# A nanobody against a DUF3224 protein

The target is a DUF3224 domain-containing protein from Hyphomicrobiales, possibly a single domain of it. Every structure and binding outcome here is computed, and none is measured.

Target sequence: MTLYRYHLEFDGKVSPQDDMGEQMGIEAEAKVGPGFDAAIGAEGTTAKFACLVMNDMDGSFTLQGEVTLAGGTLAVSTYRPSSLEESPDTTIQHGTAECRIDSGTGSFSGASGIVTFNFTVDEDARFTDLQTGLIFIG

Starting nanobody: DVQLQESGGGLVQAGGSLRLSCAASGSLYDMLAVGWWRQAPGKEREFVARIIGKRIKFLADSVKGRFTISIDSAENTLALQMNRLKPEDTAVYYCFAYRGTEYWGQGTQVTVSS

Predicted structure:
Amino acid sequence: MTLYRYHLEFDGKVSPQDDMGEQMGIEAEAKVGPGFDAAIGAEGTTAKFACLVMNDMDGSFTLQGEVTLAGGTLAVSTYRPSSLEESPDTTIQHGTAECRIDSGTGSFSGASGIVTFNFTVDEDARFTDLQTGLIFIG
Amino acid sequence: DVQLQESGGGLVQAGGSLRLSCAASGSLYDMLAVGWWRQAPGKEREFVARIIGKRIKFLADSVKGRFTISIDSAENTLALQMNRLKPEDTAVYYCFAYRGTEYWGQGTQVTVSS
């Protein structure tokens, strides 16, 4: 069994996918730092994250998305309710999400594991996420 | 049932400014989306500006840089600051809120003369 680990800071934007904001899209990128396995990426390579967010009326949301790393992609989805809350800075909302790895491609074929999000969204729809992943193969 | 009431419309010369306000009988803070739409004579209602998820602001391309949207939580009012107004901004402006049900105001007329 192989275990890959990553922690990356993604930066991107949130956009509404319908008039009411029940469905929101996120597209973001991160630069890979030093010290990760080649499957995560060499230093300076770009990782990508894209997802669809479904907001519920109670302030919770679910997420289905994809992380693109040097060695392949990971399909991820929330397996627990997640929320977006006011932060102490009234121009910023923050939240967390916990996703399972549903599948992977390339080096991540047969992957399972967890991806977690610790993120902010500001008034200009800027998304910033301290994302961590534990990727199990085999 | 939430009731919305717009105010602040009127006649203004091109290049001028207006501030629209929307008072609500229920909490705007608890809505998934709040915002402003407008309808010119003979045209379909079109999006102007909205706030989604309490803080995230979106404006139509035609008004970016000229219009600003905000919520005053203490007064429970939604505002639209309209600067550098153009004749094509002439319309009835509607306050809007959504939380599984759509709530609309009755509208306020904005007329921009050339």
């Amino acid at each position: 069994m192989t275990l890959y680990r990553y922690h990356l800071e993604f930066d991107g934007k949130v956009s509404p996918q319908d008039d009411m904001g029940e469905q929101m899209g996120i597209e973001a990128e991160a630069k890979v730092g030093p010290g990760f396995d080649a499957a995560i990426g060499a230093e300076g390579t770009t990782a990508k994250f894209a997802c669809l967010v479904m907001n519920d009326m109670d302030g919770s949301f679910t997420l289905q998305g994809e992380v693109t790393l040097a060695g392949g992609t990971l399909a991820v989805s929330t397996y627990r309710p997640s929320s977006l809350e006011e932060s102490p800075d009234t121009t910023i909302q923050h939240g967390t999400a916990e996703c399972r790895i549903d599948s992977g491609t390339g080096s991540f074929s047969g992957a399972s594991g967890i991806v977690t999000f610790n993120f902010t969204v500001d008034e200009d729809a800027r998304f910033t996420d301290l994302q961590t992943g534990l990727i199990f193969i085999g | 049932d939430v009731q919305l009431q717009e105010s602040g419309g009127g006649l203004v010369q091109a290049g001028g400014s207006l501030r629209l306000s929307c008072a609500a009988s229920g909490s705007l803070y608890d809505m998934l989306a709040v915002g402003w739409w407008r309808q010119a004579p003979g045209k379909e209602r079109e999006f102007v500006a909205r706030i989604i998820g309490k803080r995230i602001k979106f404006l139509a391309d035609s008004v970016k840089g000229r219009f600003t949207i905000s919520i005053d939580s203490a007064e429970n009012t939604l505002a639209l600051q309209m600067n550098r107004l153009k004749p094509e901004d002439t319309a009835v402006y509607y306050c809007f809120a959504y939380r599984g049900t759509e709530y609309w105001g009755q509208g306020t007329q904005v007329t921009v003369s050339s």

Numbering runs sequentially along each chain, without an antibody scheme. In the starting model, the binder's CDR2 lies across target Pro16, Met24, Val121 and Ala125, with salt bridges from its Arg55 to target Glu86 and its Lys57 to target Glu123. Binder Leu32 in CDR1 and Tyr98 in CDR3 both meet target Glu22 and Met57, while several binder side chains surround target Met20.

Each candidate changes the template, meaning the best design so far, and is compared with it.

## CDR2 and the flanking loops

The candidate with Met31 to Ala, Gly53 to Asn and Lys54 to Arg gains predicted affinity and becomes the template. Asn53 keeps the backbone hydrogen bond to target Gln93 and adds packing on target Leu84. Position 31 has no steady contact before or after, position 54 only grazes the target, and binder Lys57 loses its salt bridge. The added packing may help, but no change is isolated.

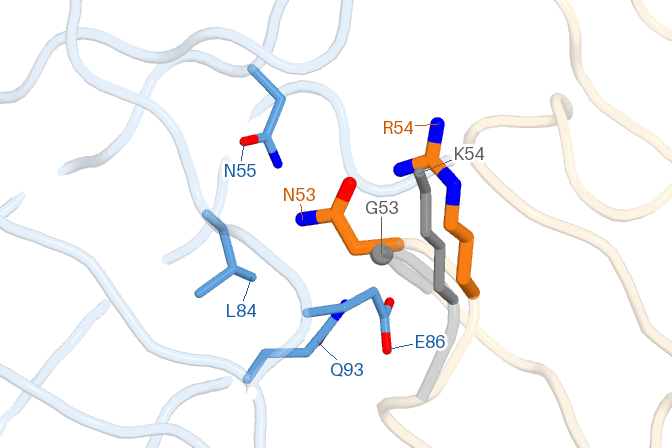
Gly53 to Asn and Lys54 to Arg near target Leu84, Glu86 and Gln93, with old side chains gray, new ones orange and target residues blue. Dashes in these pictures mark polar contacts in a single prediction; the description keeps to bonds found in a majority of the models.

What Gly100 to Trp does is reduce predicted binding. Glycine barely reaches target Met57 and tryptophan packs against it, so the contacts do not explain the loss. CDR3 may need glycine's flexibility.

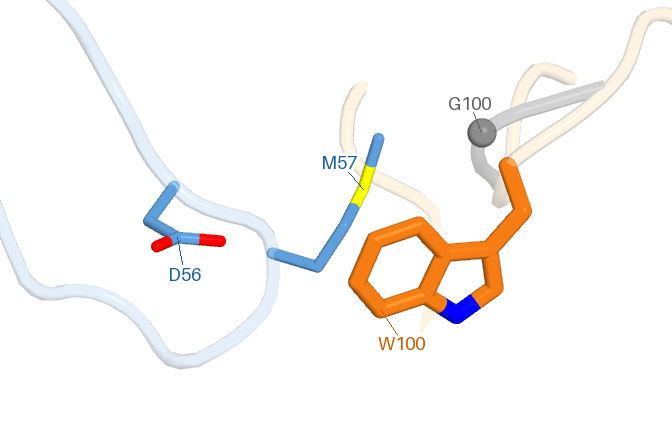
Gly100 to Trp beside target Asp56 and Met57.

For Leu32 to Ala with Asn53 to Tyr, the prediction is a far looser binder, with no reliable docked arrangement. Alanine shortens a side chain that rested on target Gly21, Glu22, Asn55 and Met57, while tyrosine adds bulk near target Leu84. Either could be responsible.

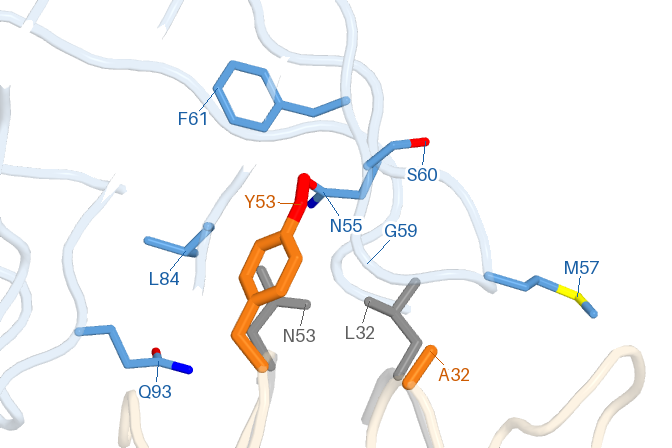
Leu32 to Ala and Asn53 to Tyr near target Asn55, Met57, Leu84 and Gln93.

The Asn53 to Lys candidate gains modelled affinity and is carried forward. Lysine retains the contacts with target Leu84 and Gln93, packs on target Asn55, and hydrogen-bonds to both Asn55 and the target's Gly59 backbone. Its long chain apparently delivers an amine to acceptors that asparagine cannot reach.

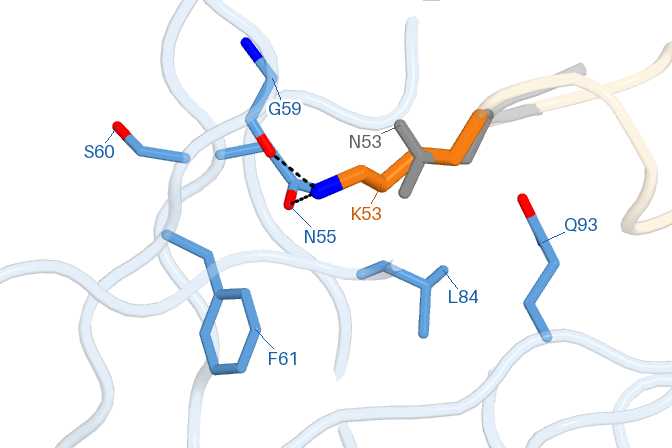
Asn53 to Lys among target Asn55, Gly59, Leu84 and Gln93.

## The methionine patch and the Glu86 edge

Tyr98 to Gly weakens predicted binding. Tyrosine covers target Met20, Glu22 and Met57 and hydrogen-bonds to Glu22, whereas glycine only brushes Met20. Binder Leu32 also loses target Met57, suggesting that the ring supports neighbouring packing.

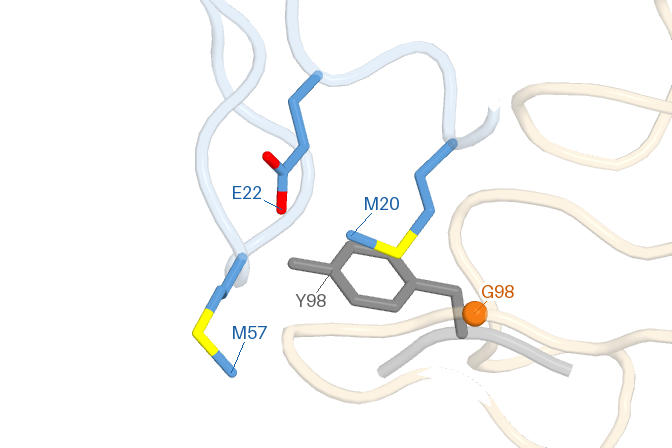
Tyr98 to Gly facing target Met20, Glu22 and Met57.

With Lys53 to Asn and Arg55 to Leu, the binder is expected to be looser than the template. Position 53 keeps only its backbone bond to target Gln93. Leu55 packs along target Thr91 to Gln93, Asp122 and Glu123, but forfeits arginine's salt bridge to target Glu86 and hydrogen bond to the target's Thr90 backbone. The new packing seems not to repay the polar losses.

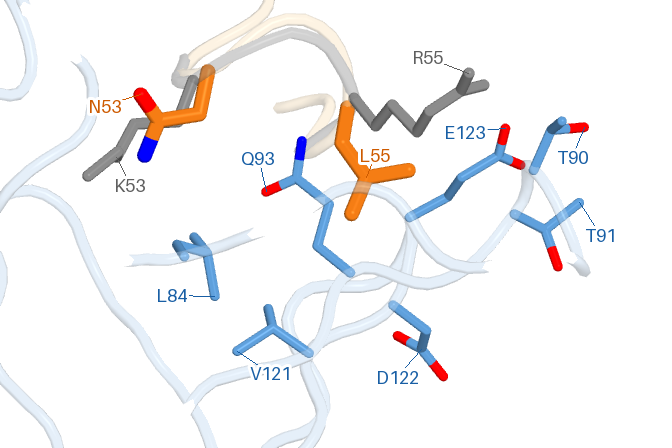
Lys53 to Asn and Arg55 to Leu near target Leu84, Thr90, Gln93 and Glu123.

The candidate combining Arg54 to His, Ile56 to Leu and Arg99 to Leu loses much of its predicted affinity. A salt bridge that Arg54 makes with target Glu86 in this comparison becomes a hydrogen bond. Leu56 keeps target Val121 but loses Ala125, and position 99 stays marginal. Binder Lys57 loses its backbone bond to target Glu123, while binder Arg55 and Tyr98 shed packing, so CDR2 may be sitting differently.

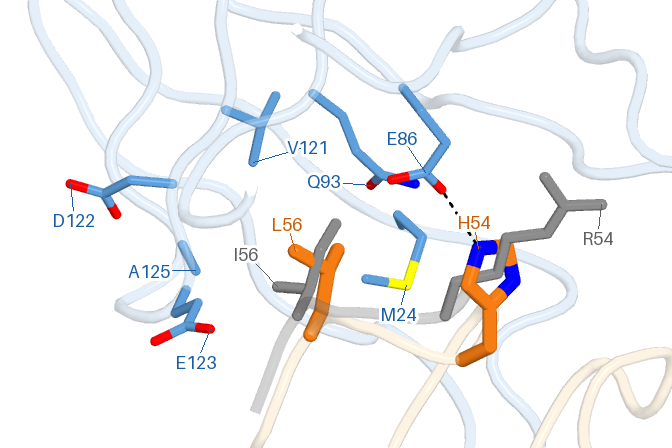
Arg54 to His and Ile56 to Leu near target Glu86, Val121 and Ala125.

Together, Tyr29 to Ser, Arg50 to Asn and Phe96 to Leu leave predicted binding about where it was, and the template stands. Ser29 drops the hydrogen bond to target Glu86. Asn50 gives up packing on target Pro16 and Asp19 but still bonds to the Asp19 backbone. Leu96 meets target Met20 as phenylalanine did. The lost contacts may be dispensable, or the effects may cancel.

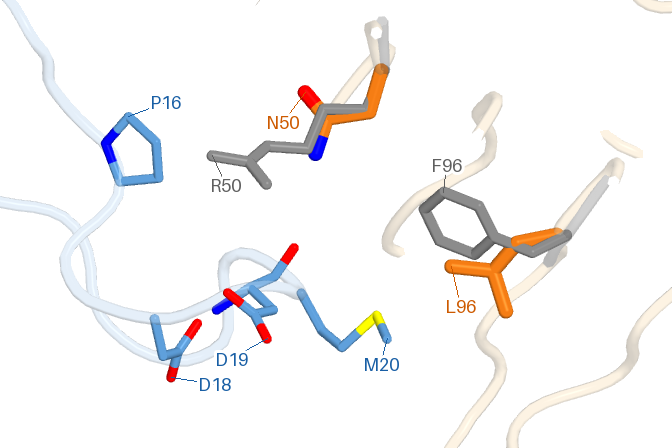
Arg50 to Asn and Phe96 to Leu near target Pro16, Asp19 and Met20.

For Tyr29 to His, Gly100 to Val and Glu102 to Phe, the forecast is much looser binding, and the model cannot place the nanobody with confidence. The original residues bond to target Glu86, graze target Met57 and pack on target Met20, respectively. Replacing glycine may again strain CDR3, though the effects cannot be separated.

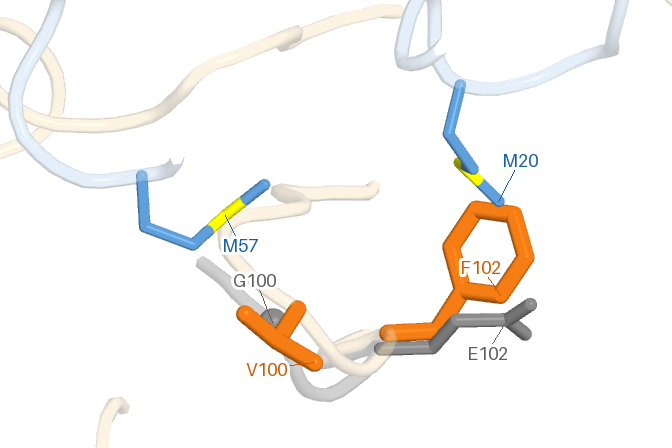
Gly100 to Val and Glu102 to Phe, laid onto the template's pose near target Met20 and Met57.

## Around target Asn55 and Met57

The Lys53 to Pro and Arg99 to Tyr candidate drops sharply in computed affinity. Proline keeps the backbone bond to target Gln93 but none of lysine's side-chain contacts. Tyr99, like arginine, scarcely meets target Met57. Binder Leu32 loses target Asn55, and binder Tyr98 loses target Met57. Proline's short, rigid ring is the likelier cause.

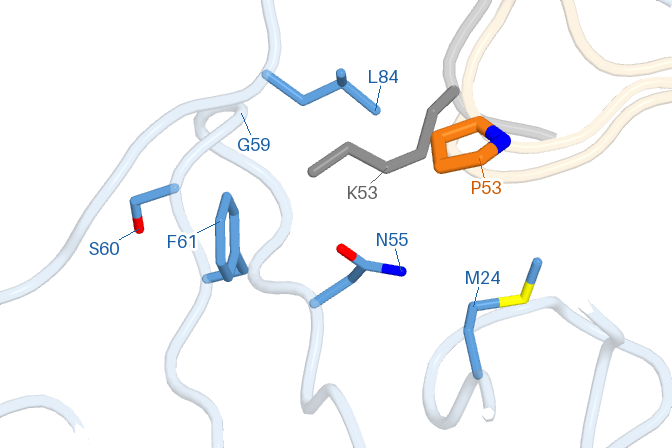
Lys53 to Pro near target Asn55, Gly59 and Leu84.

Phe96 to Leu with Arg99 to Tyr boosts predicted binding, and both enter the template. Position 96 still packs on target Met20, position 99 still skims target Met57, and binder Leu32 loses target Gly21. These contacts do not account for the gain. Tyr99 is tolerated here, which points further toward proline in the previous candidate.

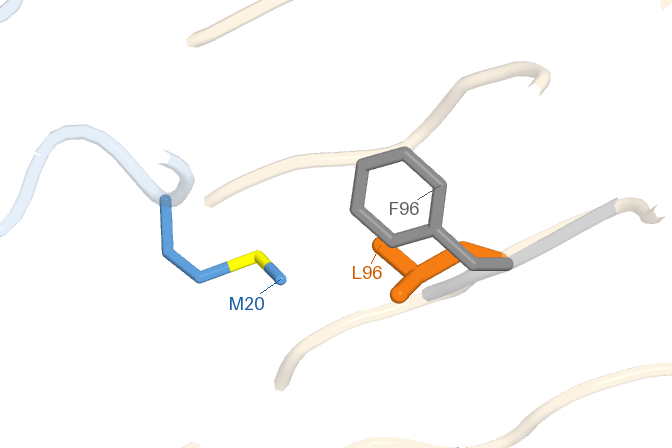
Phe96 to Leu beside target Met20.

With Leu32 to Phe, the prediction is a looser binder. The ring keeps leucine's contacts with target Glu22, Asn55 and Met57 and adds target Met20 and Gly21. It touches more, but perhaps fits the space less comfortably.

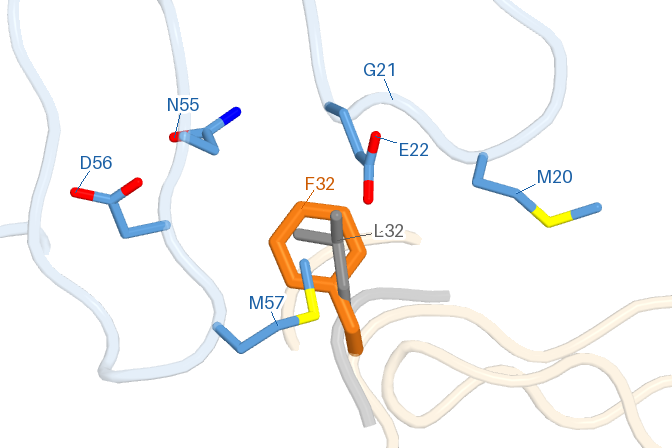
Leu32 to Phe among target Met20, Gly21, Glu22, Asn55 and Met57.

The Leu32 to Gln candidate suffers a large loss of predicted affinity. Glutamine hydrogen-bonds to the target's Gly21 backbone but retains packing only on target Met57, which binder Tyr98 now loses. The bond probably cannot repay the lost packing and the cost of stripping water from an amide.

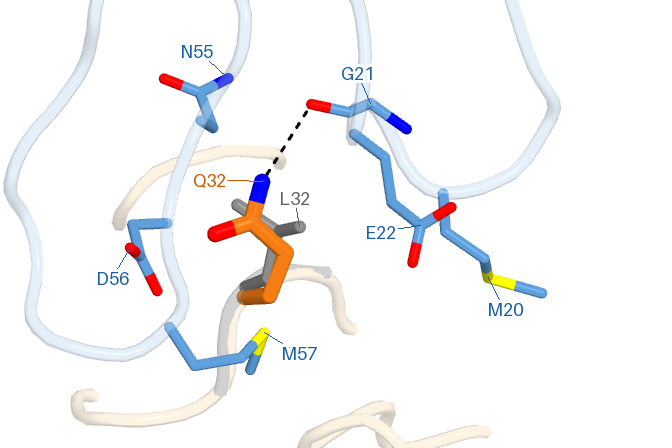
Leu32 to Gln near target Gly21, Glu22, Asn55 and Met57.

## The nonpolar contacts of the loops

Arg54 to Lys with Ile56 to Lys greatly reduces expected binding, and no dependable pose emerges. Arg54 only skirts target Glu86 and Gln93 here, and the starting design docked with lysine at that position. Suspicion falls on Lys56, which puts a charge where isoleucine met nonpolar target Val121 and Ala125.

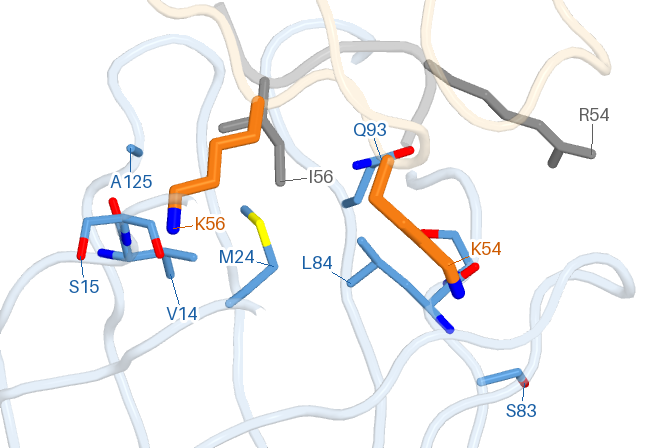
Arg54 to Lys and Ile56 to Lys, laid onto the template's pose near target Met24, Gln93 and Ala125.

For Tyr29 to Phe with Phe58 to Arg, the computed result is a far looser binder. Phe29, lacking the hydroxyl, trades a hydrogen bond to target Glu86 for packing. Arg58 keeps target Pro16 but loses target Ser15, Met24 and Ala125. Binder Ile56 picks up Pro16, while binder Leu32, Arg50 and Ile52 shed contacts. Charge on this largely nonpolar surface is the more plausible problem, since an earlier candidate lost the Tyr29 bond without a net cost.

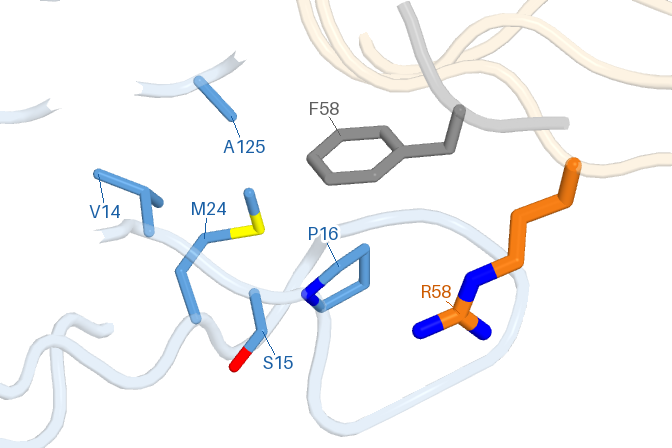
Phe58 to Arg near target Ser15, Pro16, Met24 and Ala125.

The Tyr98 to Val candidate falls steeply in predicted affinity. Valine holds target Met20 but cannot reach Glu22 or Met57. Binder Ala33 loses Met20, and new contacts from binder Leu32, Trp37 and Arg50 apparently do not compensate. As with glycine, the ring and hydroxyl seem to be missed.

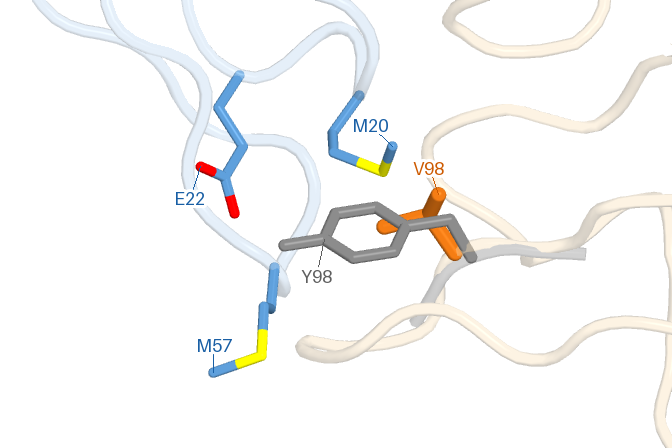
Tyr98 to Val facing target Met20, Glu22 and Met57.

Leu32 to Asn cuts modelled binding severely. Asparagine keeps target Met57 but loses target Glu22 and Asn55. Although close to leucine in size, it is polar, which suggests that this site needs hydrophobicity as well as shape.

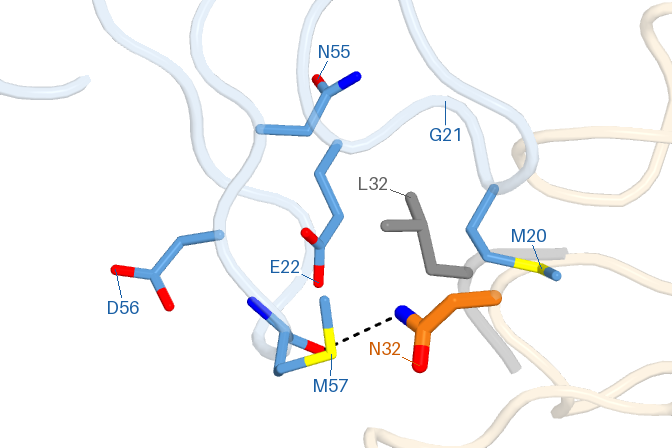
Leu32 to Asn near target Glu22, Asn55 and Met57.

## The resulting interface

The best design carries Met31 to Ala, Gly53 to Lys, Lys54 to Arg, Phe96 to Leu and Arg99 to Tyr. It is predicted to bind far better than the start, with a confidently modelled interface.

Final nanobody: DVQLQESGGGLVQAGGSLRLSCAASGSLYDALAVGWWRQAPGKEREFVARIIKRRIKFLADSVKGRFTISIDSAENTLALQMNRLKPEDTAVYYCLAYYGTEYWGQGTQVTVSS

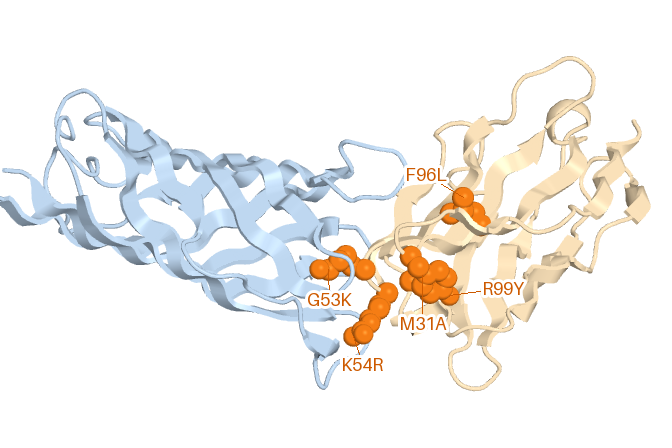
The final complex, with the target pale blue, the binder pale orange and side chains that differ from the start as orange spheres.

The predictions favor a medium-sized aliphatic leucine at binder position 32 and a tyrosine at 98, sharing target Glu22 and Met57, with Tyr98 also covering Met20. At 53 they favor lysine, a long donor that reaches target Asn55 and the Gly59 backbone. Evidence from combined changes supports keeping Arg55 against target Glu86, and nonpolar Ile56 and Phe58 over target Val121, Ala125, Pro16 and Met24.

They disfavor amides or an aromatic ring at 32, small residues at 98 and bulk at Gly100, and probably also proline at 53 and positive charge at 56 or 58.